The target is an antibiotic biosynthesis monooxygenase from a Chloroflexota bacterium: MTLEGRIRSVLLLQPRDGDYDALVALFKQHDILGLAMREAGCLNAELQVPVNRTGPIVVTAVWTSAAGYAAWRSHPVRERLSTDIERLTERAPESIAGGVYTIAAAVG

The starting binder is a nanobody, numbered sequentially along its chain: QVQLQESGGGSVQAGGSLKLSCAASGRIRRIYNMGWFRQAPGQDREFVATISYGGSTEYADSVKGRFTISRDNAKNTGYLQMNSLKPEDTAVYYCAADITYFRASRDDFAYWGQGTQVTVSS

A model of the two together, with the target as the first chain:
């Protein structure tokens, strides 16, 4: 399956007090990435910790379409977990400049 | 799930002031972010200002010092005070909001109003 033409989202989360493990655990406990796959138009997703554990966690996903991503943005789990994610992050994620992109080229 | 209604638009002479309001309604636990964007004819929608639930603000360079974004969390209402208006501020102004904490970027809002026209004549 080629990803060219699909939508990629990139969310950046700066862990509070450098606690990368707490954010990773939250995502795993609630299977946040799996919910996106099962209940929205997500084709794949990853939560990435910087190798040097400096800077933000990257949450990235590929979506079937803009509509699939829109369904995820309004998914109830996101509202339900917002307080926990806010408690575990140092500042608002949008201030770290992630984005939503069209995949212009892909291999694999 | 969330509806946004802008008000306060209209016509004003250059140098004047207007205050826009954005009332949010529906099933809302918390509006984490509210923002204002604008679109002039034949141009892309552009960022104007955002404000977080905690009051942290960001402004486009073209409006810094002239526009002030604020919000009343108890009323789920946002405001944009626009002072020293210029003809180039003429546009349809859109309110935006998000009810979740984590969104990808400044422009990645889930909910948008229908817009209110602001016209600044010279």
């Amino acid at each position: 399956m080629t990803l060219e033409g699909r939508i990629r989202s990139v969310l950046l989360l700066q862990p509070r007090d450098g606690d990368y493990d707490a954010l990773v655990a939250l995502f795993k406990q609630h299977d946040i990435l799996g919910l996106a796959m099962r209940e929205a138009g997500c084709l794949n997703a990853e939560l990435q910790v910087p190798v040097n554990r400096t800077g933000p966690i990257v949450v990235t996903a590929v979506w079937t379409s803009a509509a699939g991503y829109a369904a995820w943005r309004s998914h109830p789990v996101r509202e339900r977990l917002s307080t926990d994610i806010e408690r575990l992050t140092e500042r608002a994620p949008e201030s770290i400049a992630g984005g939503v992109y069209t995949i212009a080229a892909a291999v694999g | 799930q969330v509806q946004l209604q802008e008000s306060g638009g209209g016509s004003v002479q250059a140098g004047g002031s207007l205050k826009l309001s954005c009332a949010a309604s529906g099933r809302i636990r918390r509006i984490y972010n509210m923002g204002w964007f604008r679109q002039a004819p034949g141009q892309d929608r552009e960022f104007v200002a955002t404000i977080s639930y905690g009051g942290s603000t960001e402004y486009a360079d073209s409006v810094k010092g002239r526009f002030t974004i604020s919000r009343d969390n108890a009323k789920n209402t946002g405001y944009l005070q626009m002072n020293s208006l210029k003809p180039e501020d003429t546009a349809v102004y859109y309110c935006a909001a998000d009810i979740t904490y984590f969104r990808a970027s400044r422009d990645d809002f889930a909910y948008w109003g229908q817009g209110t026209q602001v016209t600044v004549s010279s």

None of these binders has been made or assayed, so every structure and every effect on binding is a prediction.

We begin in the binder's CDR1 with Arg29Thr, which is predicted to impair binding. Both residues hydrogen bond to the target's Glu79 through their backbone, and threonine even adds a bond to it. The contacts don't explain the loss, though arginine's positive charge may suit this acidic neighbor. The starting design remains the current lead.

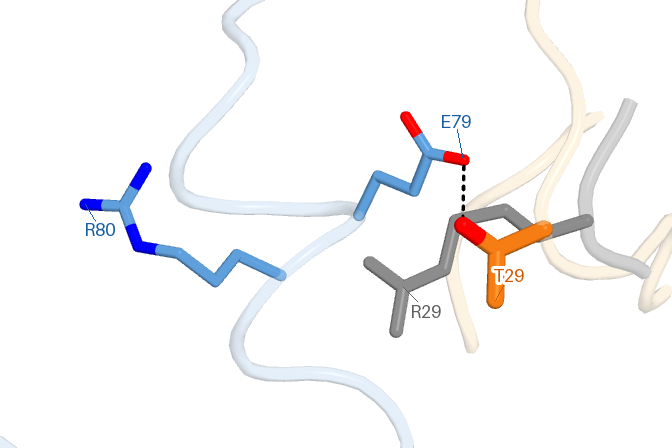
Arg29Thr beside target Glu79 and Arg80, with the old side chain in gray, the new one in orange and target residues in blue. Each close-up shows one of several predicted models, with close polar atoms joined by dashes; a bond that most other predictions lack is treated as absent in the text.

With Tyr32Leu, also in CDR1, the modelled interaction gets much weaker. The tyrosine rests against Ser82 on a target helix, whereas the leucine mutant has no reliable placement on the target. Leucine probably cannot replace the ring's broad surface or its polar tip.

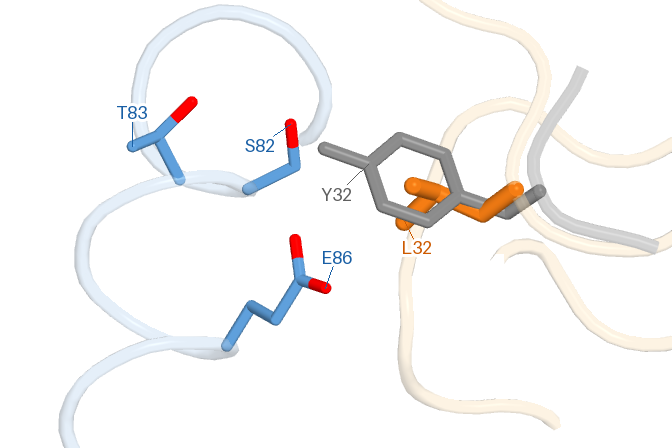
Tyr32Leu with target Ser82, Thr83 and Glu86.

Tyr111Thr, in CDR3, is predicted to be damaging. Tyrosine only grazes the target's Ser74, and threonine makes no lasting contact. Elsewhere, binder Tyr32 gains a hydrogen bond to Glu86, but binder Tyr101 lets go of Arg91 and Pro93, and binder Glu58 approaches the similarly charged Glu94. The ring at 111 may help position the loop.

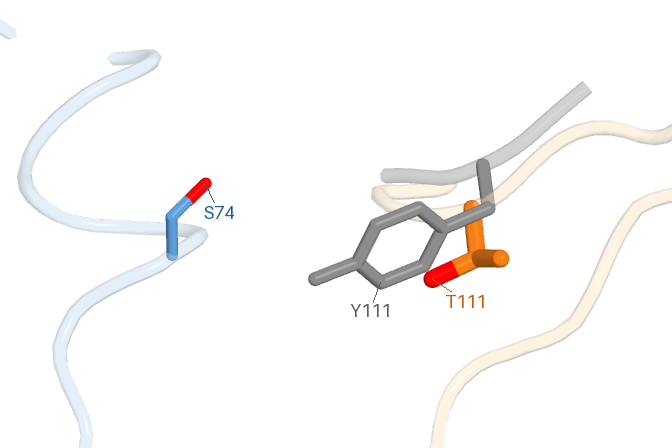
Tyr111Thr with target Ser74.

The double mutant Tyr32Ser/Ala104Gln is predicted to impair binding severely. Binder Ala104, in CDR3, normally lies against the target's Gly99 and pairs backbone to backbone with Gly98 and Gly99. The mutant finds no convincing pose. Glutamine may crowd that close approach, but Tyr32's ring is gone too, so either mutation could be responsible.

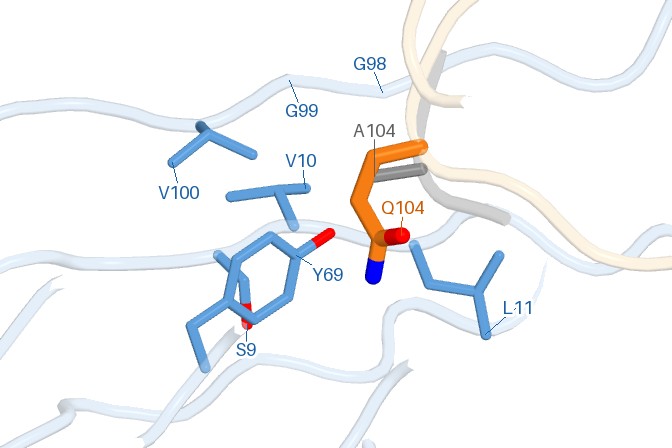
Ala104Gln with target Val10, Leu11, Tyr69, Gly98 and Gly99.

Next comes Ile99Leu/Phe102Tyr in CDR3, and the modelled interaction gets stronger. Leucine lies against the target's Glu79, as isoleucine did. Tyr102 leaves Pro93 but keeps phenylalanine's place against Leu11, Arg78 and Ile85, and adds a hydrogen bond to Arg78's backbone. Binder Tyr101 gains packing on Arg91 while losing its bond to Thr89, and binder Arg30 loses its salt bridge to Glu86.

A ring with a polar tip plausibly suits this partly greasy site, although we cannot divide the credit between the mutations. This mutant becomes the current lead.

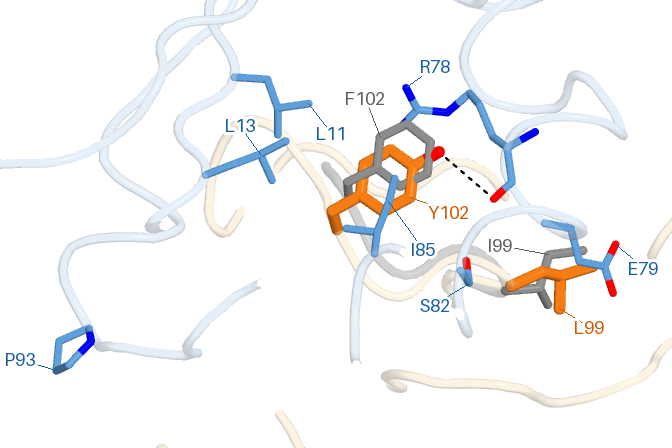
Ile99Leu/Phe102Tyr with target Leu11, Leu13, Arg78, Glu79 and Ile85.

Arg103Tyr/Asp108Arg, again in CDR3, is predicted to be highly damaging. In the current lead, Arg103 hardly engages the target, but Asp108 forms a salt bridge with Arg73 and both packs against and hydrogen bonds to Tyr69. No dependable complex emerges for the mutant. Placing a positive charge opposite Arg73 is a likely cause, though it is not tested alone.

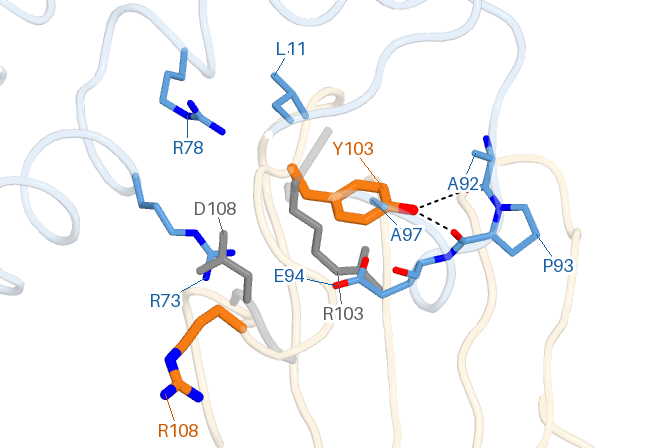
Arg103Tyr/Asp108Arg with target Leu11, Arg73, Arg78 and Glu94.

Back in CDR1, Arg29Phe makes the modelled interaction far weaker. Arginine now only brushes the target's Glu79 and Thr83. Phenylalanine settles against Glu79, but the whole binder shifts, with its Thr100 leaving Arg78 and its Tyr101 leaving Ser82. The new contact seems to come at the expense of the central ones.

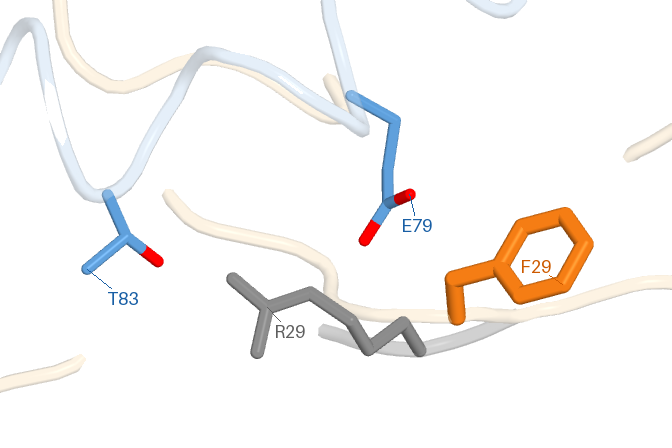
Arg29Phe with target Glu79 and Thr83.

Ala104Lys is predicted to impair binding greatly. Alanine lets the binder's backbone bond to the target's Gly98 while it sits against Gly99, at the edge of a strand. With lysine, the binder cannot be placed with any certainty. This single mutation supports the idea that a long side chain does not fit here.

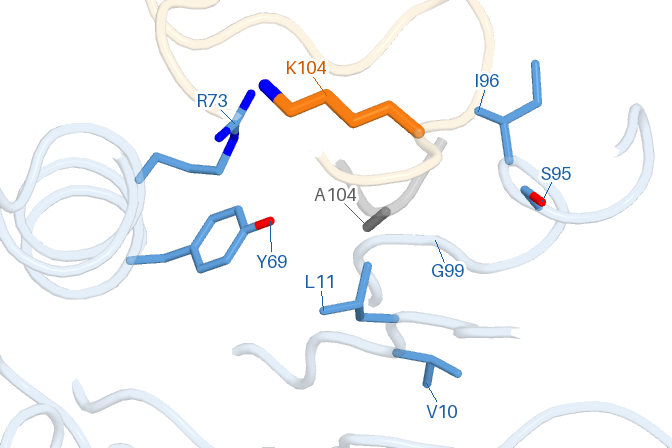
Ala104Lys laid onto the earlier design's pose, with target Val10, Leu11, Tyr69, Ile96 and Gly99.

For Phe109Lys in CDR3, the predicted damage is large. Phenylalanine makes only glancing contact with the target's Arg73, yet the lysine mutant has no trustworthy pose. So light a contact explains little. The ring may support the loop's own fold, and lysine would also bring a positive charge near Arg73.

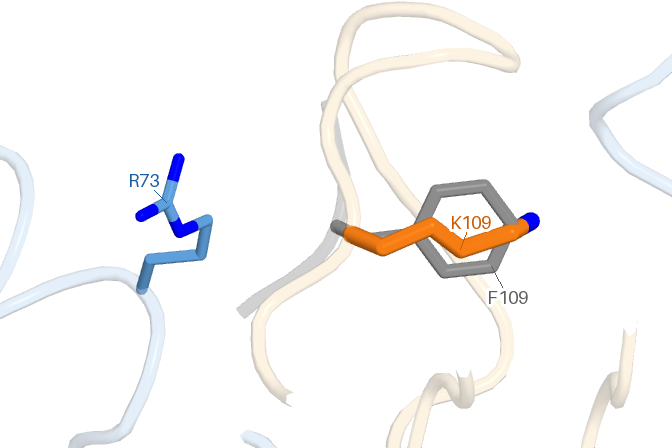
Phe109Lys with target Arg73.

The modelled interaction also weakens sharply with Ser105Pro/Phe109Leu. Binder Ser105 skims the target's Ile96, Gly98 and Gly99, and the mutant again lacks a well-defined pose. Proline could distort the backbone next to Ala104, or leucine could be a poor substitute for the ring at 109.

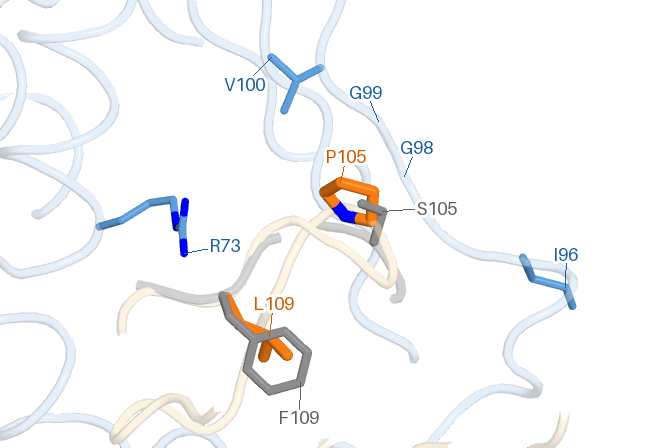
Ser105Pro/Phe109Leu with target Arg73, Ile96, Gly98 and Gly99.

Thr100Ala, in CDR3, is predicted to be advantageous. Threonine touches the target's Arg78 and Glu79, while alanine touches only Arg78. Binder Asp98 now forms a salt bridge with Arg78, and Asp108 packs against Arg73, although Tyr101 loses its packing on Arg91 and Ala104 its packing on Gly99. The smaller side chain may give the charged groups room to meet. We carry this mutant forward as the current lead.

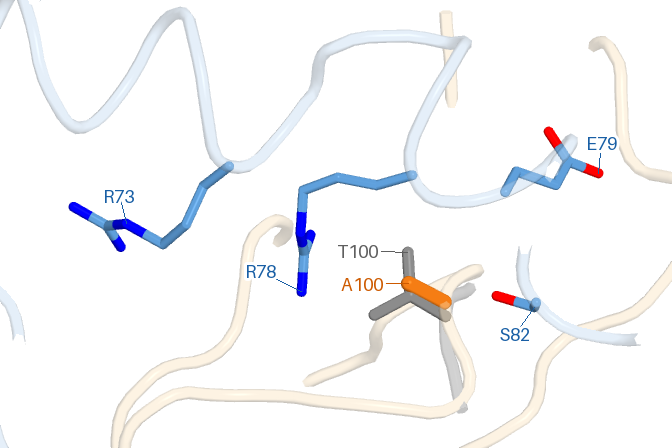
Thr100Ala with target Arg73, Arg78, Glu79 and Ser82.

Ala100Val/Tyr101Arg is predicted to impair binding. The binder's new valine reaches Glu79 and Ser82 as well as Arg78, but Asp98's salt bridge disappears. Tyr101 had lain along the target helix at Ser82, Ile85 and Glu86. Arginine keeps only Glu86 and sits near the target's positive Arg91. Both crowding at 100 and repulsion at 101 could contribute.

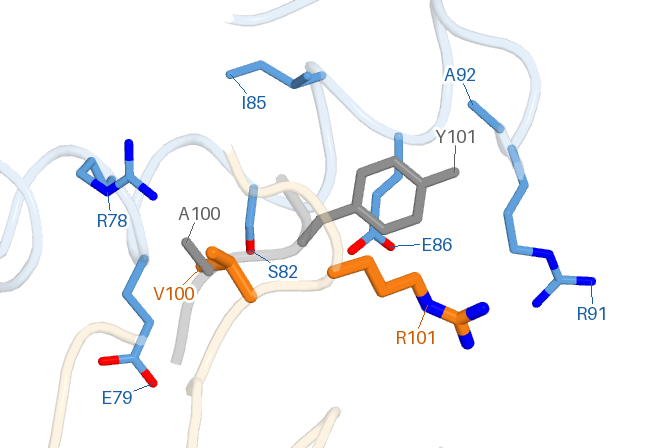
Ala100Val/Tyr101Arg with target Arg78, Glu79, Ser82, Ile85, Glu86 and Arg91.

With Ser52Asn/Asp98Asn, the modelled interaction gets weaker. Position 52, in CDR2, has no persistent target contact with either residue. At 98, neutral asparagine gives up the salt bridge to the target's Arg78, and binder Tyr32 also loses its hydrogen bond to Glu86. Small packing gains at target Gly99 and Ser74 apparently don't compensate. The missing charge is the likelier cause, though the pair leaves this open.

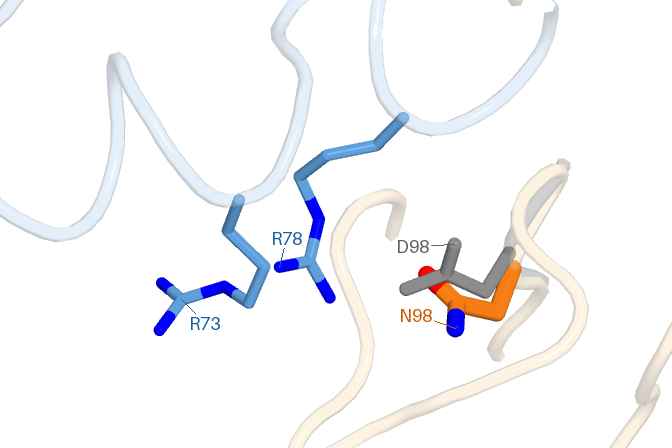
Asp98Asn with target Arg73 and Arg78.

Asn33Asp, in CDR1, is predicted to improve binding. Asparagine only just reaches the target's Glu94, whereas aspartate forms a salt bridge with Arg91 in a target loop. Binder Tyr101 gains packing and a backbone hydrogen bond with that same arginine, and Ala104 trades its bond to Gly99 for packing. The acid may hold Arg91 where the tyrosine can use it. This is now the current lead.

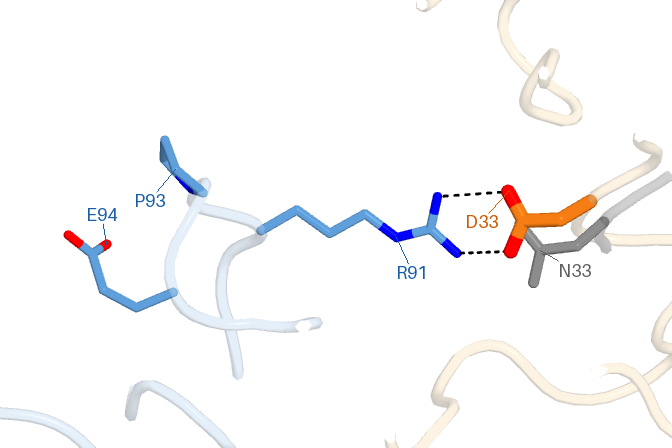
Asn33Asp with target Arg91, Pro93 and Glu94.

Tyr101Arg/Tyr102Lys is predicted to be very damaging. Arg101 stays on the target's Ser82 and Glu86 but abandons Ile85 and Arg91. Lys102 keeps its backbone bond to Arg78, but packs only on Leu13, where tyrosine also covered Leu11, Arg78 and Ile85. Binder Asp33's salt bridge goes too. Flexible, positive side chains appear poorly suited to a hydrophobic patch bordered by arginines.

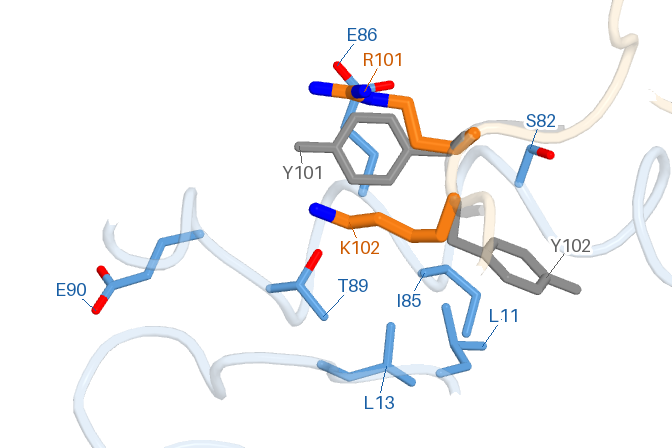
Tyr101Arg/Tyr102Lys with target Leu11, Leu13, Ser82, Ile85 and Glu86.

Leu99Trp/Tyr101Leu leaves the modelled interaction much weaker. Tryptophan lies against the target's Glu79 just as leucine did, finding no new partner. Leu101 keeps the backbone bond to Ser82 and contact with Glu86, but loses Ile85 and Arg91. This suggests that hydrophobicity alone is not enough at 101, although tryptophan's bulk may share the blame.

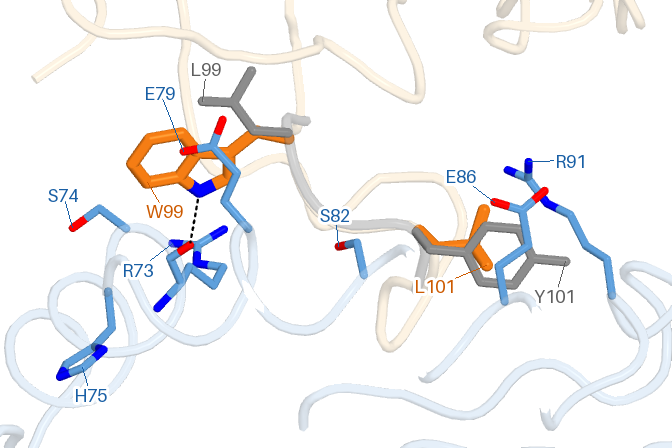
Leu99Trp/Tyr101Leu with target Glu79, Ser82, Glu86 and Arg91.

Phe109Arg/Tyr111Gly is predicted to impair binding heavily. In the current lead, Phe109 bonds through its backbone to the target's Arg73, and Tyr111 rests on Ser74. Without these rings, no credible pose is found. That fits the earlier losses at each position, and a possible role in shaping CDR3.

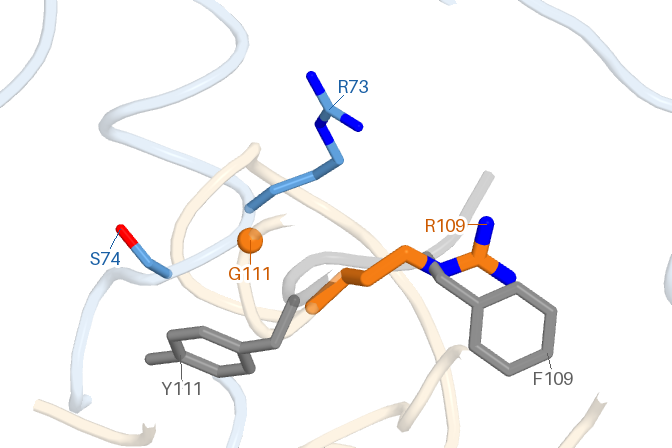
Phe109Arg/Tyr111Gly laid onto the earlier design's pose, with target Arg73 and Ser74.

Asp33Glu/Arg103Pro brings a large drop in predicted binding. Glutamate keeps the salt bridge to the target's Arg91, while proline removes a positive charge near Arg91 and touches Leu13. New contacts also form at target Thr83 and Glu86. However, the binder loses Asp98's bridge to Arg78, Tyr101's backbone bond to Arg91 and Ala104's packing on Gly99. Proline may bend CDR3 out of place, or the longer acid may shift the fit.

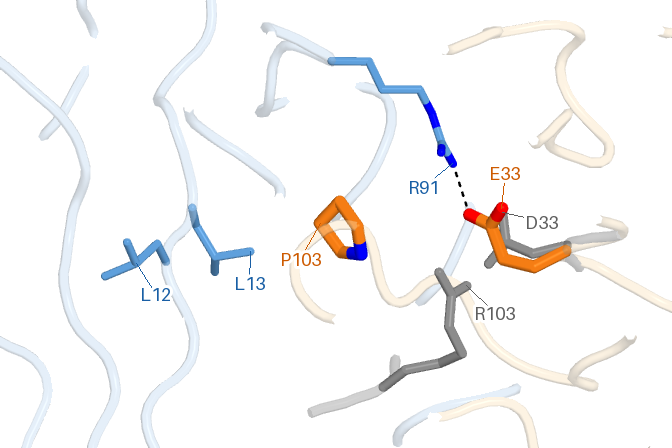
Asp33Glu/Arg103Pro with target Leu12, Leu13 and Arg91, the old binder laid onto the new pose.

With Asp33Tyr, the modelled interaction gets weaker. Tyrosine packs against and hydrogen bonds to the target's Glu94 in place of the salt bridge to Arg91. Binder Tyr101 loses its hold on Arg91 as well, and Arg106 leaves Ile96. This mirrors Asn33Asp, suggesting that the acid and Tyr101 engage Arg91 together.

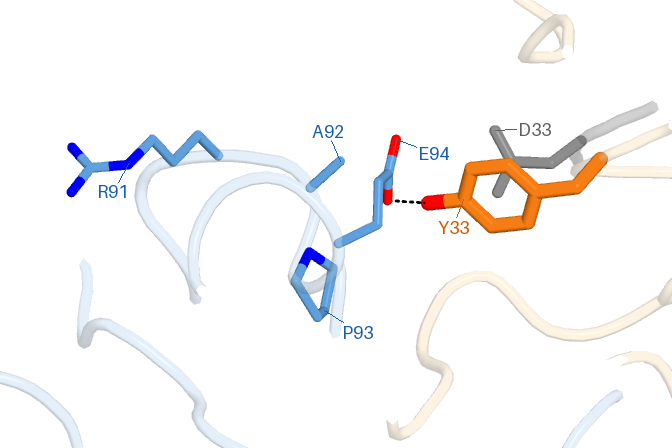
Asp33Tyr with target Arg91, Pro93 and Glu94.

The best design overall therefore carries Asn33Asp/Ile99Leu/Thr100Ala/Phe102Tyr. It has a confidently modelled interface and is predicted to bind far better than the starting nanobody.

Its sequence is: QVQLQESGGGSVQAGGSLKLSCAASGRIRRIYDMGWFRQAPGQDREFVATISYGGSTEYADSVKGRFTISRDNAKNTGYLQMNSLKPEDTAVYYCAADLAYYRASRDDFAYWGQGTQVTVSS

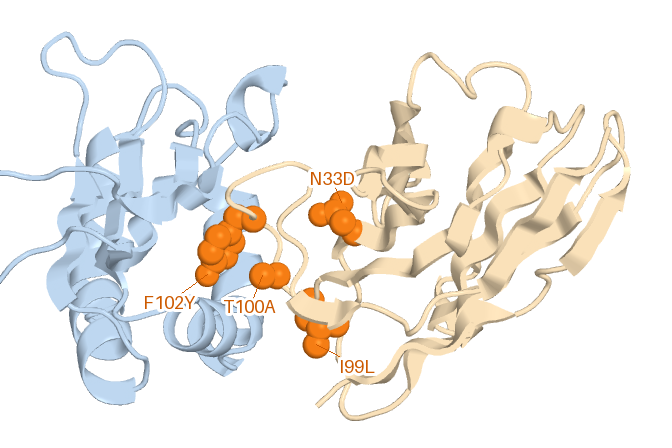
The final complex, with the target in pale blue, the binder in pale orange and the side chains that differ from the start as orange spheres.

So what does this target want? The predictions favor an aromatic center, with binder Tyr101 along the target helix from Ser82 to Glu86 and against Arg91, and Tyr102 on Leu11, Leu13, Arg78 and Ile85. Around it, they favor acids facing the target's arginines: binder Asp33 for Arg91, Asp98 for Arg78 and Asp108 for Arg73. Only the first of these is tested by single mutations.

They also favor small side chains where the chains come close, with alanine at binder position 100 beside Arg78 and at 104 beside Gly98 and Gly99. Leucine at 99 is accommodated against Glu79. At the margins, the binder does best in the models when it keeps Arg29 and the rings of Tyr32, Phe109 and Tyr111, however light their contacts look.

The predictions argue against a long side chain at 104 and against new positive charges at 101, 102, 108 or 109. Proline at 103 or 105 is suspect too, though these, like most of the charges, appear only in double mutants. Above all, they disfavor gaining a contact at the rim when it loosens CDR3's hold on the target's Arg78, Ser82 or Arg91.